# Nanobody swaps against UPF0250 protein ENI98_02505

The target is UPF0250 protein ENI98_02505 from a Gammaproteobacteria bacterium.

Target sequence: MSTENTLFEFPCEFPLKVMGRHAGEFENHVRQIVARHVDEAEILESKSRPSNNGNFLSVTVIIQAQSKQQLDRIYLDLNASNAVLMTL

Starting nanobody, numbered sequentially like the target: QVQLVESGGGSVQAGGSLRLSCAASGSTFSFLDIGWYRQAPGKQRELVAAINFNGKTDYADFVKGRFTISRDNAKNTVYLQMNSLKPEDTAVYYCKAHYAGPDYYYEGHEYWGQGTQVTVSS

The predicted pose of the binder on its target:
């Protein structure tokens, strides 16, 4: 019986979503951060969508998340990045 | 839960200024990423300016140095200073918050204000 106080059952598919300035390297930058914490086989999908005026880019990286601790580490690094304006 | 209350909208002549305020209730303000969006009639909402919980800011190109976003953590408030206003800035302005603190991925974490009208006359 699990004693973790979480809403997720791991492993699970988890959409990591962030926004930043629409620059050519932003999607790759986000993927590099995620890859520090997620094996390549567990990065299931990566896609991006520009804002209506094109100034900002929303990046979604779908992973097979293994634990709360893994997600916490990823979000810590995303929030520390100068290129990431918001997590979504 | 976070509630957002916008204020400061109104009517001004082209070239004028307004300051919008977004007051957040709740104990989590210091972890909020906050953006100002606008929506003109018949248009989609678009991000105008954002400030994250670390104080990093960015702006849409169409406001090129005319708008300044800032936050006052003591007052749980984010401001949008709007200078050199143009008729094309006419829109409803909304603040939107995302909680970016610990365990944010467990719950609904996006919050919108009700909007404040800005009208700029030529």
């Amino acid at each position: 019986m699990s004693t973790e106080n979480t809403l997720f059952e791991f492993p699970c598919e988890f959409p990591l979503k962030v926004m930043g300035r629409h620059a050519g390297e932003f999607e790759n930058h986000v993927r590099q951060i995620v890859a520090r914490h997620v094996d390549e086989a567990e990065i299931l999908e990566s896609k991006s969508r520009p804002s209506n005026n094109g100034n900002f880019l929303s990046v979604t990286v779908i992973i097979q998340a293994q634990s709360k601790q893994q997600l916490d580490r990823i979000y810590l690094d995303l929030n520390a990045s100068n290129a990431v304006l918001m997590t979504l | 839960q976070v509630q957002l209350v916008e204020s400061g909208g109104g009517s001004v002549q082209a070239g004028g200024s307004l300051r919008l305020s977004c007051a957040a209730s709740g104990s989590t303000f210091s972890f909020l990423d906050i953006g100002w969006y606008r929506q003109a009639p018949g248009k989609q909402r678009e991000l105008v300016a954002a400030i994250n919980f670390n104080g990093k800011t960015d702006y849409a190109d169409f406001v090129k140095g005319r708008f300044t976003i800032s936050r006052d953590n003591a007052k749980n408030t984010v401001y949008l200073q709007m200078n050199s206003l143009k008729p094309e800035d006419t829109a409803v302005y909304y603040c939107k918050a995302h909680y970016a603190g610990p365990d944010y991925y467990y719950e609904g974490h996006e919050y919108w204000g009700q909007g404040t009208q800005v009208t700029v006359s030529s």

All structures and binding changes here are computed rather than measured, reflecting how a prediction model rates each variant's interface.

## Y104S/Y105E/Y106P

The first candidate replaces three CDR3 tyrosines. Y104 rests on target Y75, Y105 lies against target F14, L71 and Y75 and hydrogen-bonds to D72, and Y106 contacts target T6, F8 and K68.

It scores far below the starting design, and the model cannot place it reliably. Stripping aromatic rings from a largely hydrophobic patch is a plausible cause, though no single swap can be blamed.

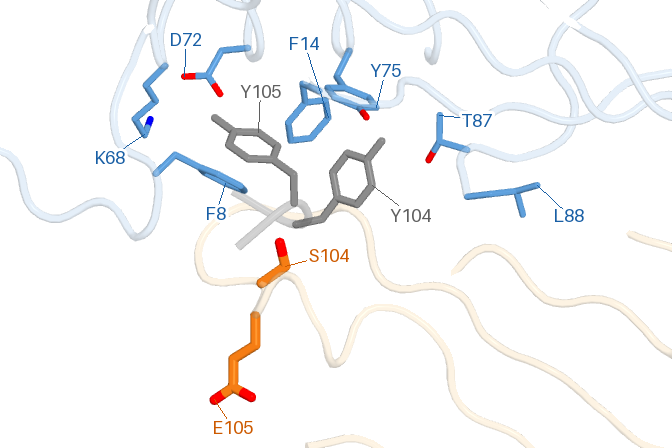
Y105E and Y104S, laid onto the earlier pose near target F14, D72 and Y75, with old side chains gray, new ones orange and target residues blue. In every panel, a dashed line is a polar contact in that particular model; the text counts only contacts that most of the models share.

## A100L

A100, in CDR3, only grazes target N79 and T87. With leucine there, the candidate scores far below the starting design.

The leucine makes no closer contact. Binder Y105 picks up target P15, but binder N52 loses its hydrogen bond to the backbone of target L85, so the extra bulk may disturb how the loops sit.

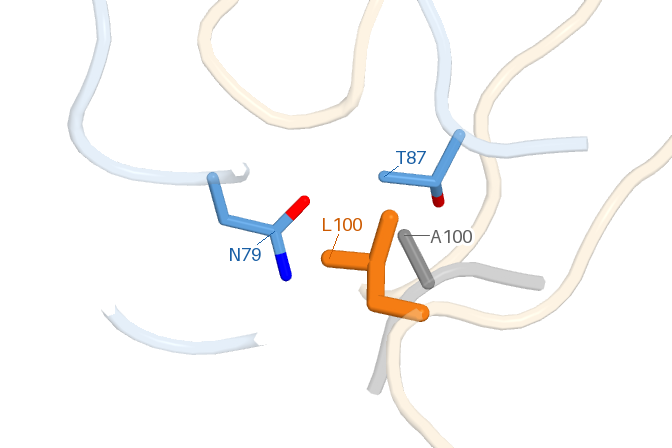
A100L beside target N79 and T87.

## H98N

H98, also in CDR3, leans on L88, the target's last residue. The asparagine candidate scores above the starting design and becomes the best design so far.

N98 keeps the L88 contact. A smaller polar side chain may fit more easily here, but the contacts do not explain the gain.

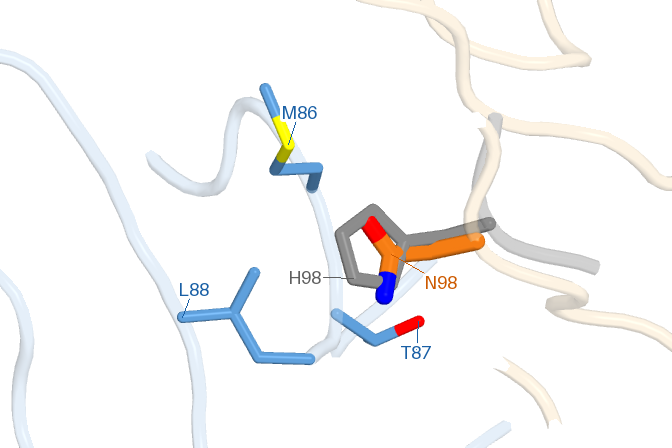
H98N with target M86, T87 and L88.

## D58T

In CDR2, D58 forms a salt bridge with target R21 and sits against target F56 and L85. Threonine puts the candidate far below the best design so far.

No dependable pose emerges. Threonine has no charge to pair with the arginine, and its branched shape may also fit poorly.

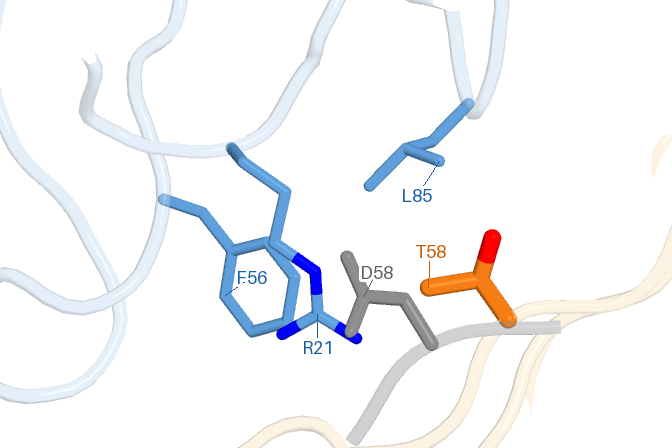
D58T with target R21, F56 and L85.

## D58N

This swap turns the same partner of target R21 into asparagine, which has nearly aspartate's shape but is neutral. It too scores far below the best design so far.

The binder's placement is again uncertain. With size preserved, the lost negative charge is the likeliest explanation for both D58 results.

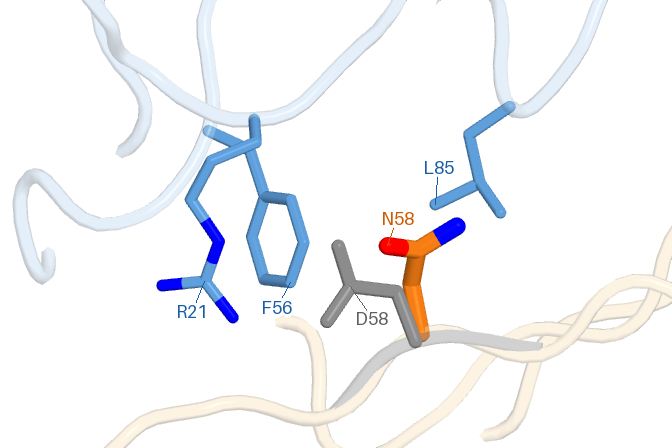
D58N, laid onto the earlier pose, with target R21, F56 and L85.

## N98K/Y104K/Y105L

In the best design so far, CDR3 residue N98 touches target L88, Y104 contacts target Y75 and hydrogen-bonds to T87, and Y105 lies against target F8, F14, L71 and Y75. Swapping all three gives a candidate that scores far below it.

The model finds no convincing pose. Two added lysines in a loop that approaches target K68 could be unfavorable, as could losing the rings, but these effects cannot be separated.

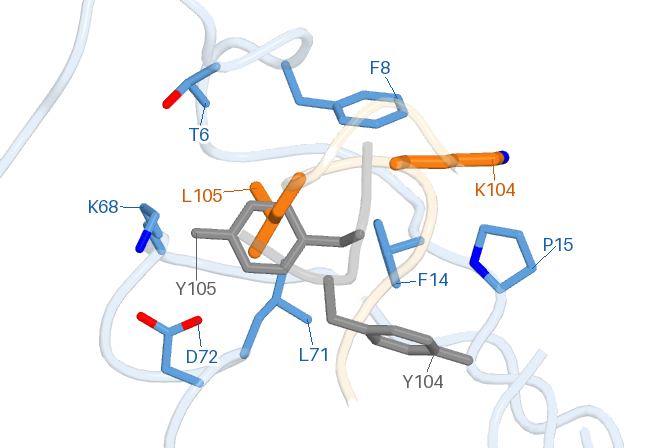
Y105L and Y104K near target F8, F14, K68 and L71.

## D33E

D33, in CDR1, sits against target M86 and hydrogen-bonds to the backbone of T87. Lengthened to glutamate, it leaves the candidate far below the best design so far.

The pose is unreliable. Since the charge is unchanged, reach is the probable problem: an extra carbon may overshoot the target backbone.

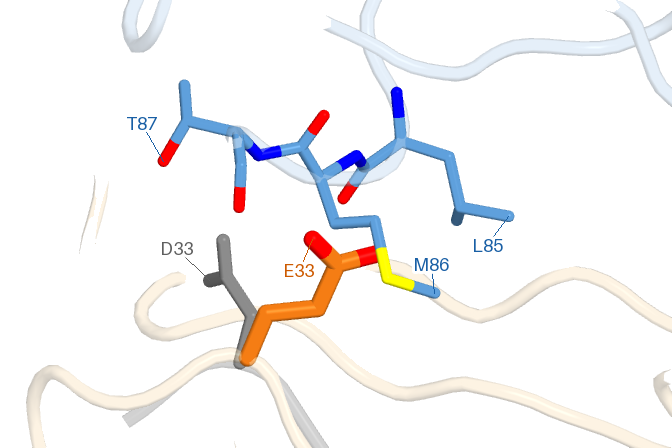
D33E, laid onto the earlier pose, with target L85, M86 and T87.

## F53M

F53, in CDR2, rests on target N79. The methionine candidate scores about level with the best design so far and is not kept.

M53 makes the same contact, which suggests that a flexible nonpolar chain serves as well as a ring.

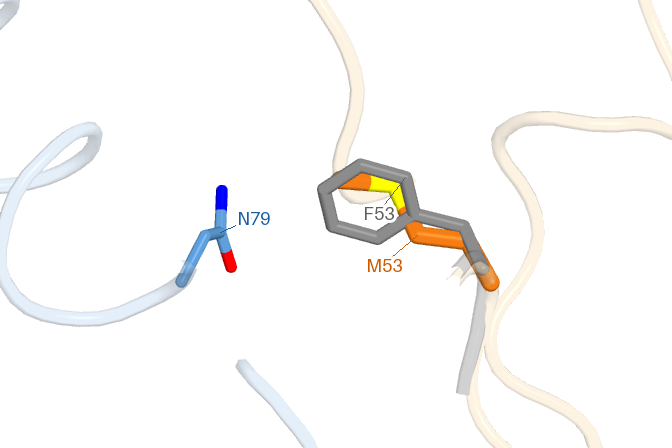
F53M beside target N79.

## Y105I

Here CDR3 residue Y105, which lies against target F8, F14, L71 and Y75, is swapped alone for isoleucine. The candidate roughly ties with the best design so far, and the tyrosine stays.

I105 leaves that patch and only brushes target T6. The tyrosine's packing therefore seems less important than it looks.

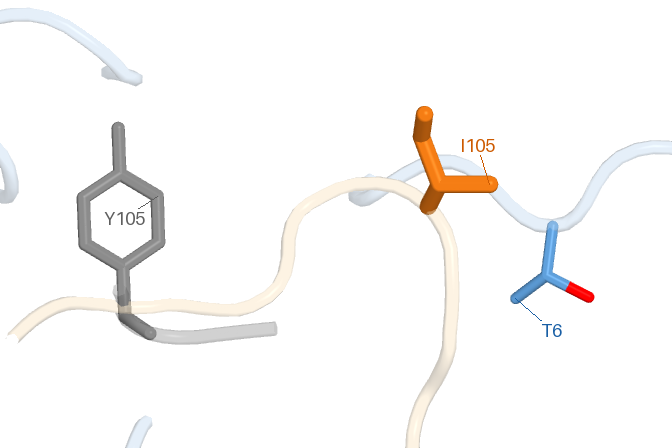
Y105I near target T6, with the old binder laid onto the new pose.

## N54K

N54, in CDR2, hydrogen-bonds to the backbone of target N79. Lysine lifts the candidate above the best design so far, and the swap is carried forward alongside H98N.

K54 keeps that bond, while binder A50 gains contact with target M86 and binder P102 with target K68. Target N79 lies near the end of a helix, where exposed backbone carbonyls tend to suit a positive side chain. That, or the added packing, may account for the gain.

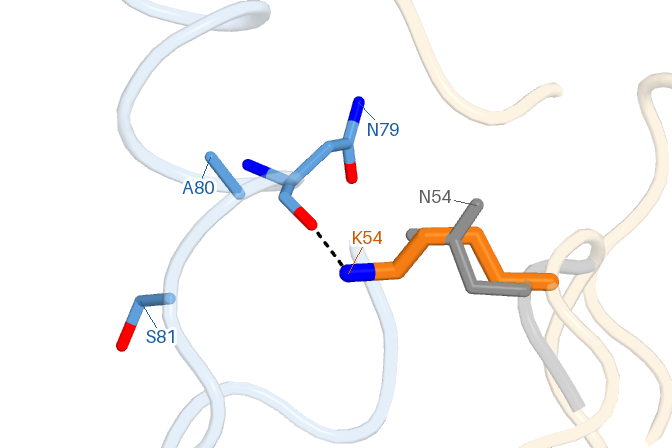
N54K with target N79, A80 and S81.

## D33K/D58E/Y106H

This candidate changes every CDR. Binder D33 contacts target M86 and the T87 backbone, D58 pairs with target R21 and touches F56 and L85, and Y106 now rests on target L7 and F8. The result scores far below the best design so far.

It has no trustworthy pose. Positions 33 and 58 have each proved sensitive alone, so longer side chains at either could be responsible. The histidine's share is unknown.

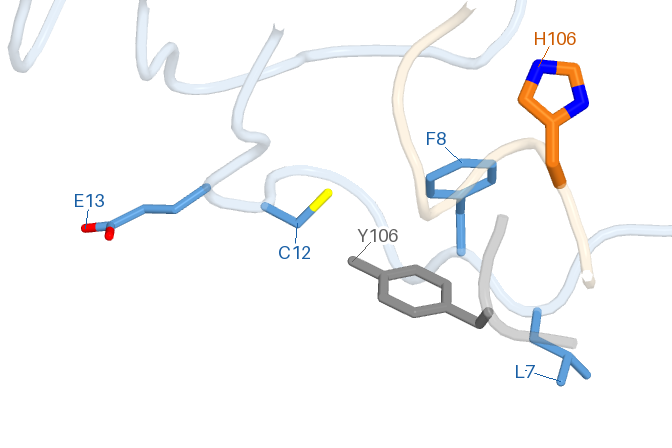
Y106H, laid onto the earlier pose, with target L7, F8, C12 and E13.

## A100V

By now the backbone of CDR3 residue A100 hydrogen-bonds to target N79. With valine, the candidate scores below the best design so far.

V100 merely skims target N79 and T87. Binder Y104 and Y105 gain contacts along the target helix, but Y99 loses its backbone bond to target T87 and P102 leaves target K68 and L71. As with leucine, a larger side chain appears to unsettle the neighboring contacts.

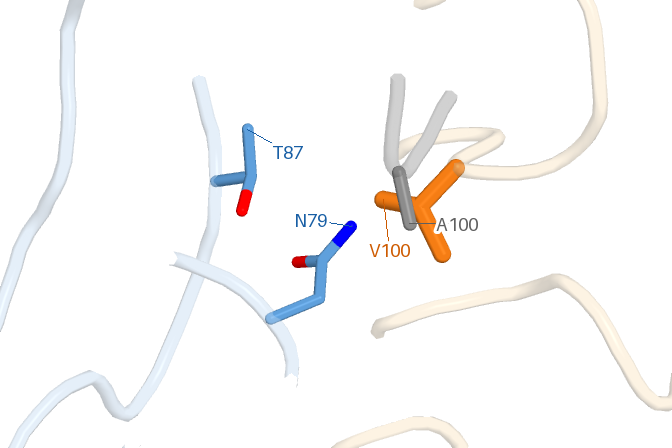
A100V beside target N79 and T87.

## Y105D

In the best design so far, CDR3 residue Y105 touches target F14. Aspartate drops the candidate far below that design.

D105 holds no lasting contact with the target. Binder K54 gains bonds to the backbone of target A80 and S81, and Y104 reaches target Y75, but A50, Y99 and P102 lose their contacts with target M86, T87 and K68, respectively. Because isoleucine is tolerated, the likely cost is putting a charge near a hydrophobic patch, more than losing the ring.

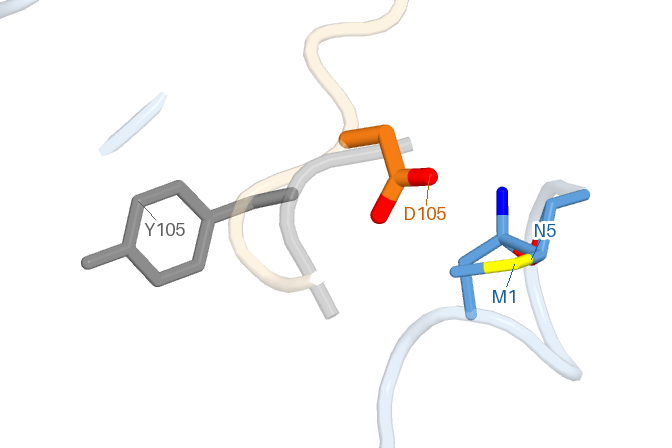
Y105D near target M1 and N5, with the old binder laid onto the new pose.

## K54N/N98H/D103S

Two of these swaps restore starting residues: binder K54 bonds to the backbone of target N79, and N98 touches target L88. The third removes D103, a CDR3 residue that forms a salt bridge with target K68 but also sits near the like-charged D72. Together they score far below the best design so far.

The pose shifts. H98 still meets target L88, but N54 hardly reaches target N79 and S103 has no stable partner. Binder G101 gains a backbone bond to target T87, while Y99, A100 and P102 lose contacts. Undoing two helpful swaps probably contributes, so the value of the salt bridge remains unclear.

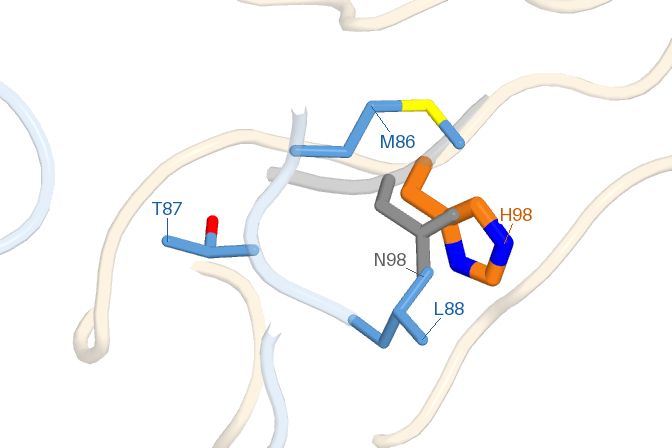
N98H with target M86, T87 and L88.

## D33N/T57S/Y59K

CDR1 residue D33 contacts target M86 and the T87 backbone. In CDR2, T57 just reaches target L85, and Y59 bonds through its own backbone to target R21. This candidate scores above the best design so far, and all three swaps are kept.

N33 retains aspartate's contacts and adds another hydrogen bond to target T87, while S57 and K59 behave like the residues they replace. Binder L47 gains target M19 and binder N52 gains target M86, although A50 loses target L85 and Y99 its bond to target T87. Asparagine keeps aspartate's length and can also donate hydrogen bonds, making it a plausible contributor, but it is not tested alone.

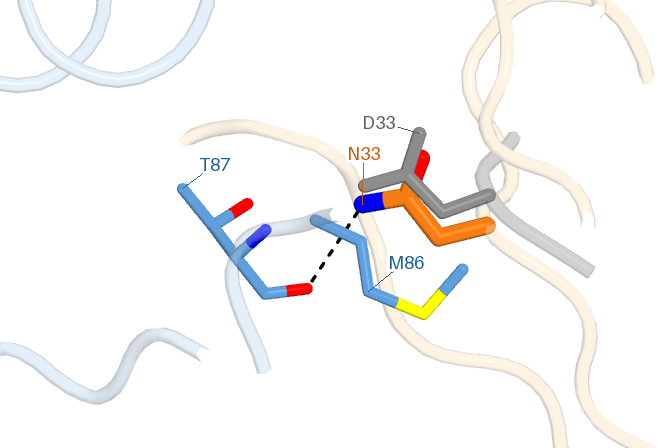
D33N with target M86 and T87.

## I34W/N52I/K59W

Binder I34, in CDR1, has only a glancing contact with target M86. In CDR2, N52 bonds to the backbone of target L85 and touches M86, and the K59 backbone bonds to target R21. With these three swaps, the candidate lands far below the best design so far.

The model cannot settle on a pose. Isoleucine cannot make asparagine's side-chain hydrogen bond, and the tryptophans may crowd the interface or the nanobody's core. Any of these could be the cause.

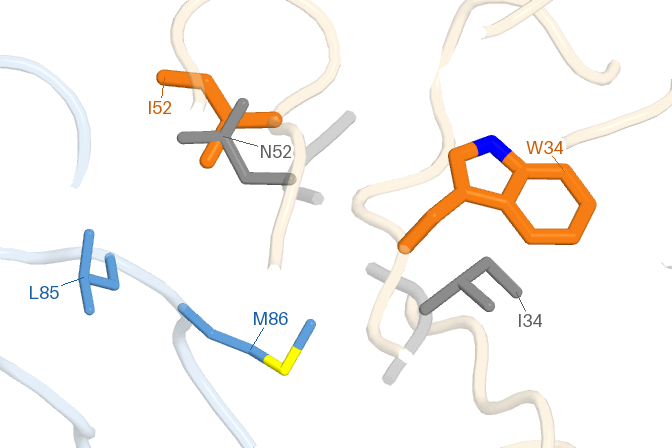
N52I and I34W with target L85 and M86.

## F53Y

This swap adds a hydroxyl to the CDR2 ring resting on target N79. The candidate scores about even with the best design so far, so F53 stays.

Y53 keeps the same contact and gains no hydrogen bond. Together with the methionine result, this suggests a tolerant position.

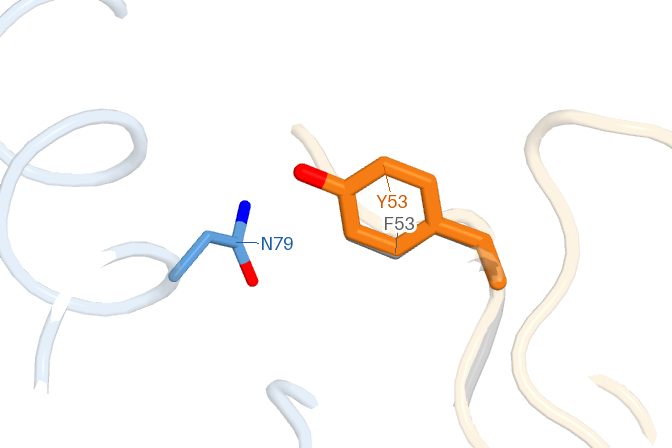
F53Y beside target N79.

## The final design

The overall best carries D33N/N54K/T57S/Y59K/H98N. It scores far above the starting design, and its interface is predicted with confidence.

Final sequence: QVQLVESGGGSVQAGGSLRLSCAASGSTFSFLNIGWYRQAPGKQRELVAAINFKGKSDKADFVKGRFTISRDNAKNTVYLQMNSLKPEDTAVYYCKANYAGPDYYYEGHEYWGQGTQVTVSS

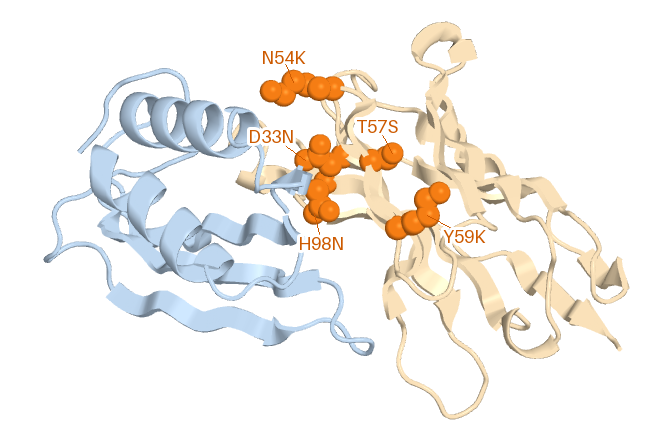
The final complex, with the target pale blue, the binder pale orange and the side chains that differ from the start as orange spheres.

## What the predictions favor

The clearest preference is for aspartate at binder position 58, facing target R21, since both neutral replacements tried lose the modelled pose. Framework D61 also pairs with R21, and binder Q44, L47 and F62 contact the target's N52 to F56 stretch, though none of these is tested.

Along target L85 to L88, the predictions favor short polar side chains: asparagine or aspartate at binder position 33, and asparagine over histidine at 98. Binder N52 bonds to the backbone there too, but is never swapped alone. Near target N79, they favor lysine at binder position 54 and a small alanine at 100, while 53 accepts phenylalanine, methionine or tyrosine.

Binder P102, Y105 and Y106 cover the largely hydrophobic surface formed by target L7, F8, F14, L71 and Y75, with binder D103 pairing with target K68 beside it. Position 105 accepts tyrosine or isoleucine.

For predicted binding, avoid removing the charge at binder position 58, lengthening 33, enlarging 100, putting an acid at 105 or replacing several CDR3 tyrosines at once.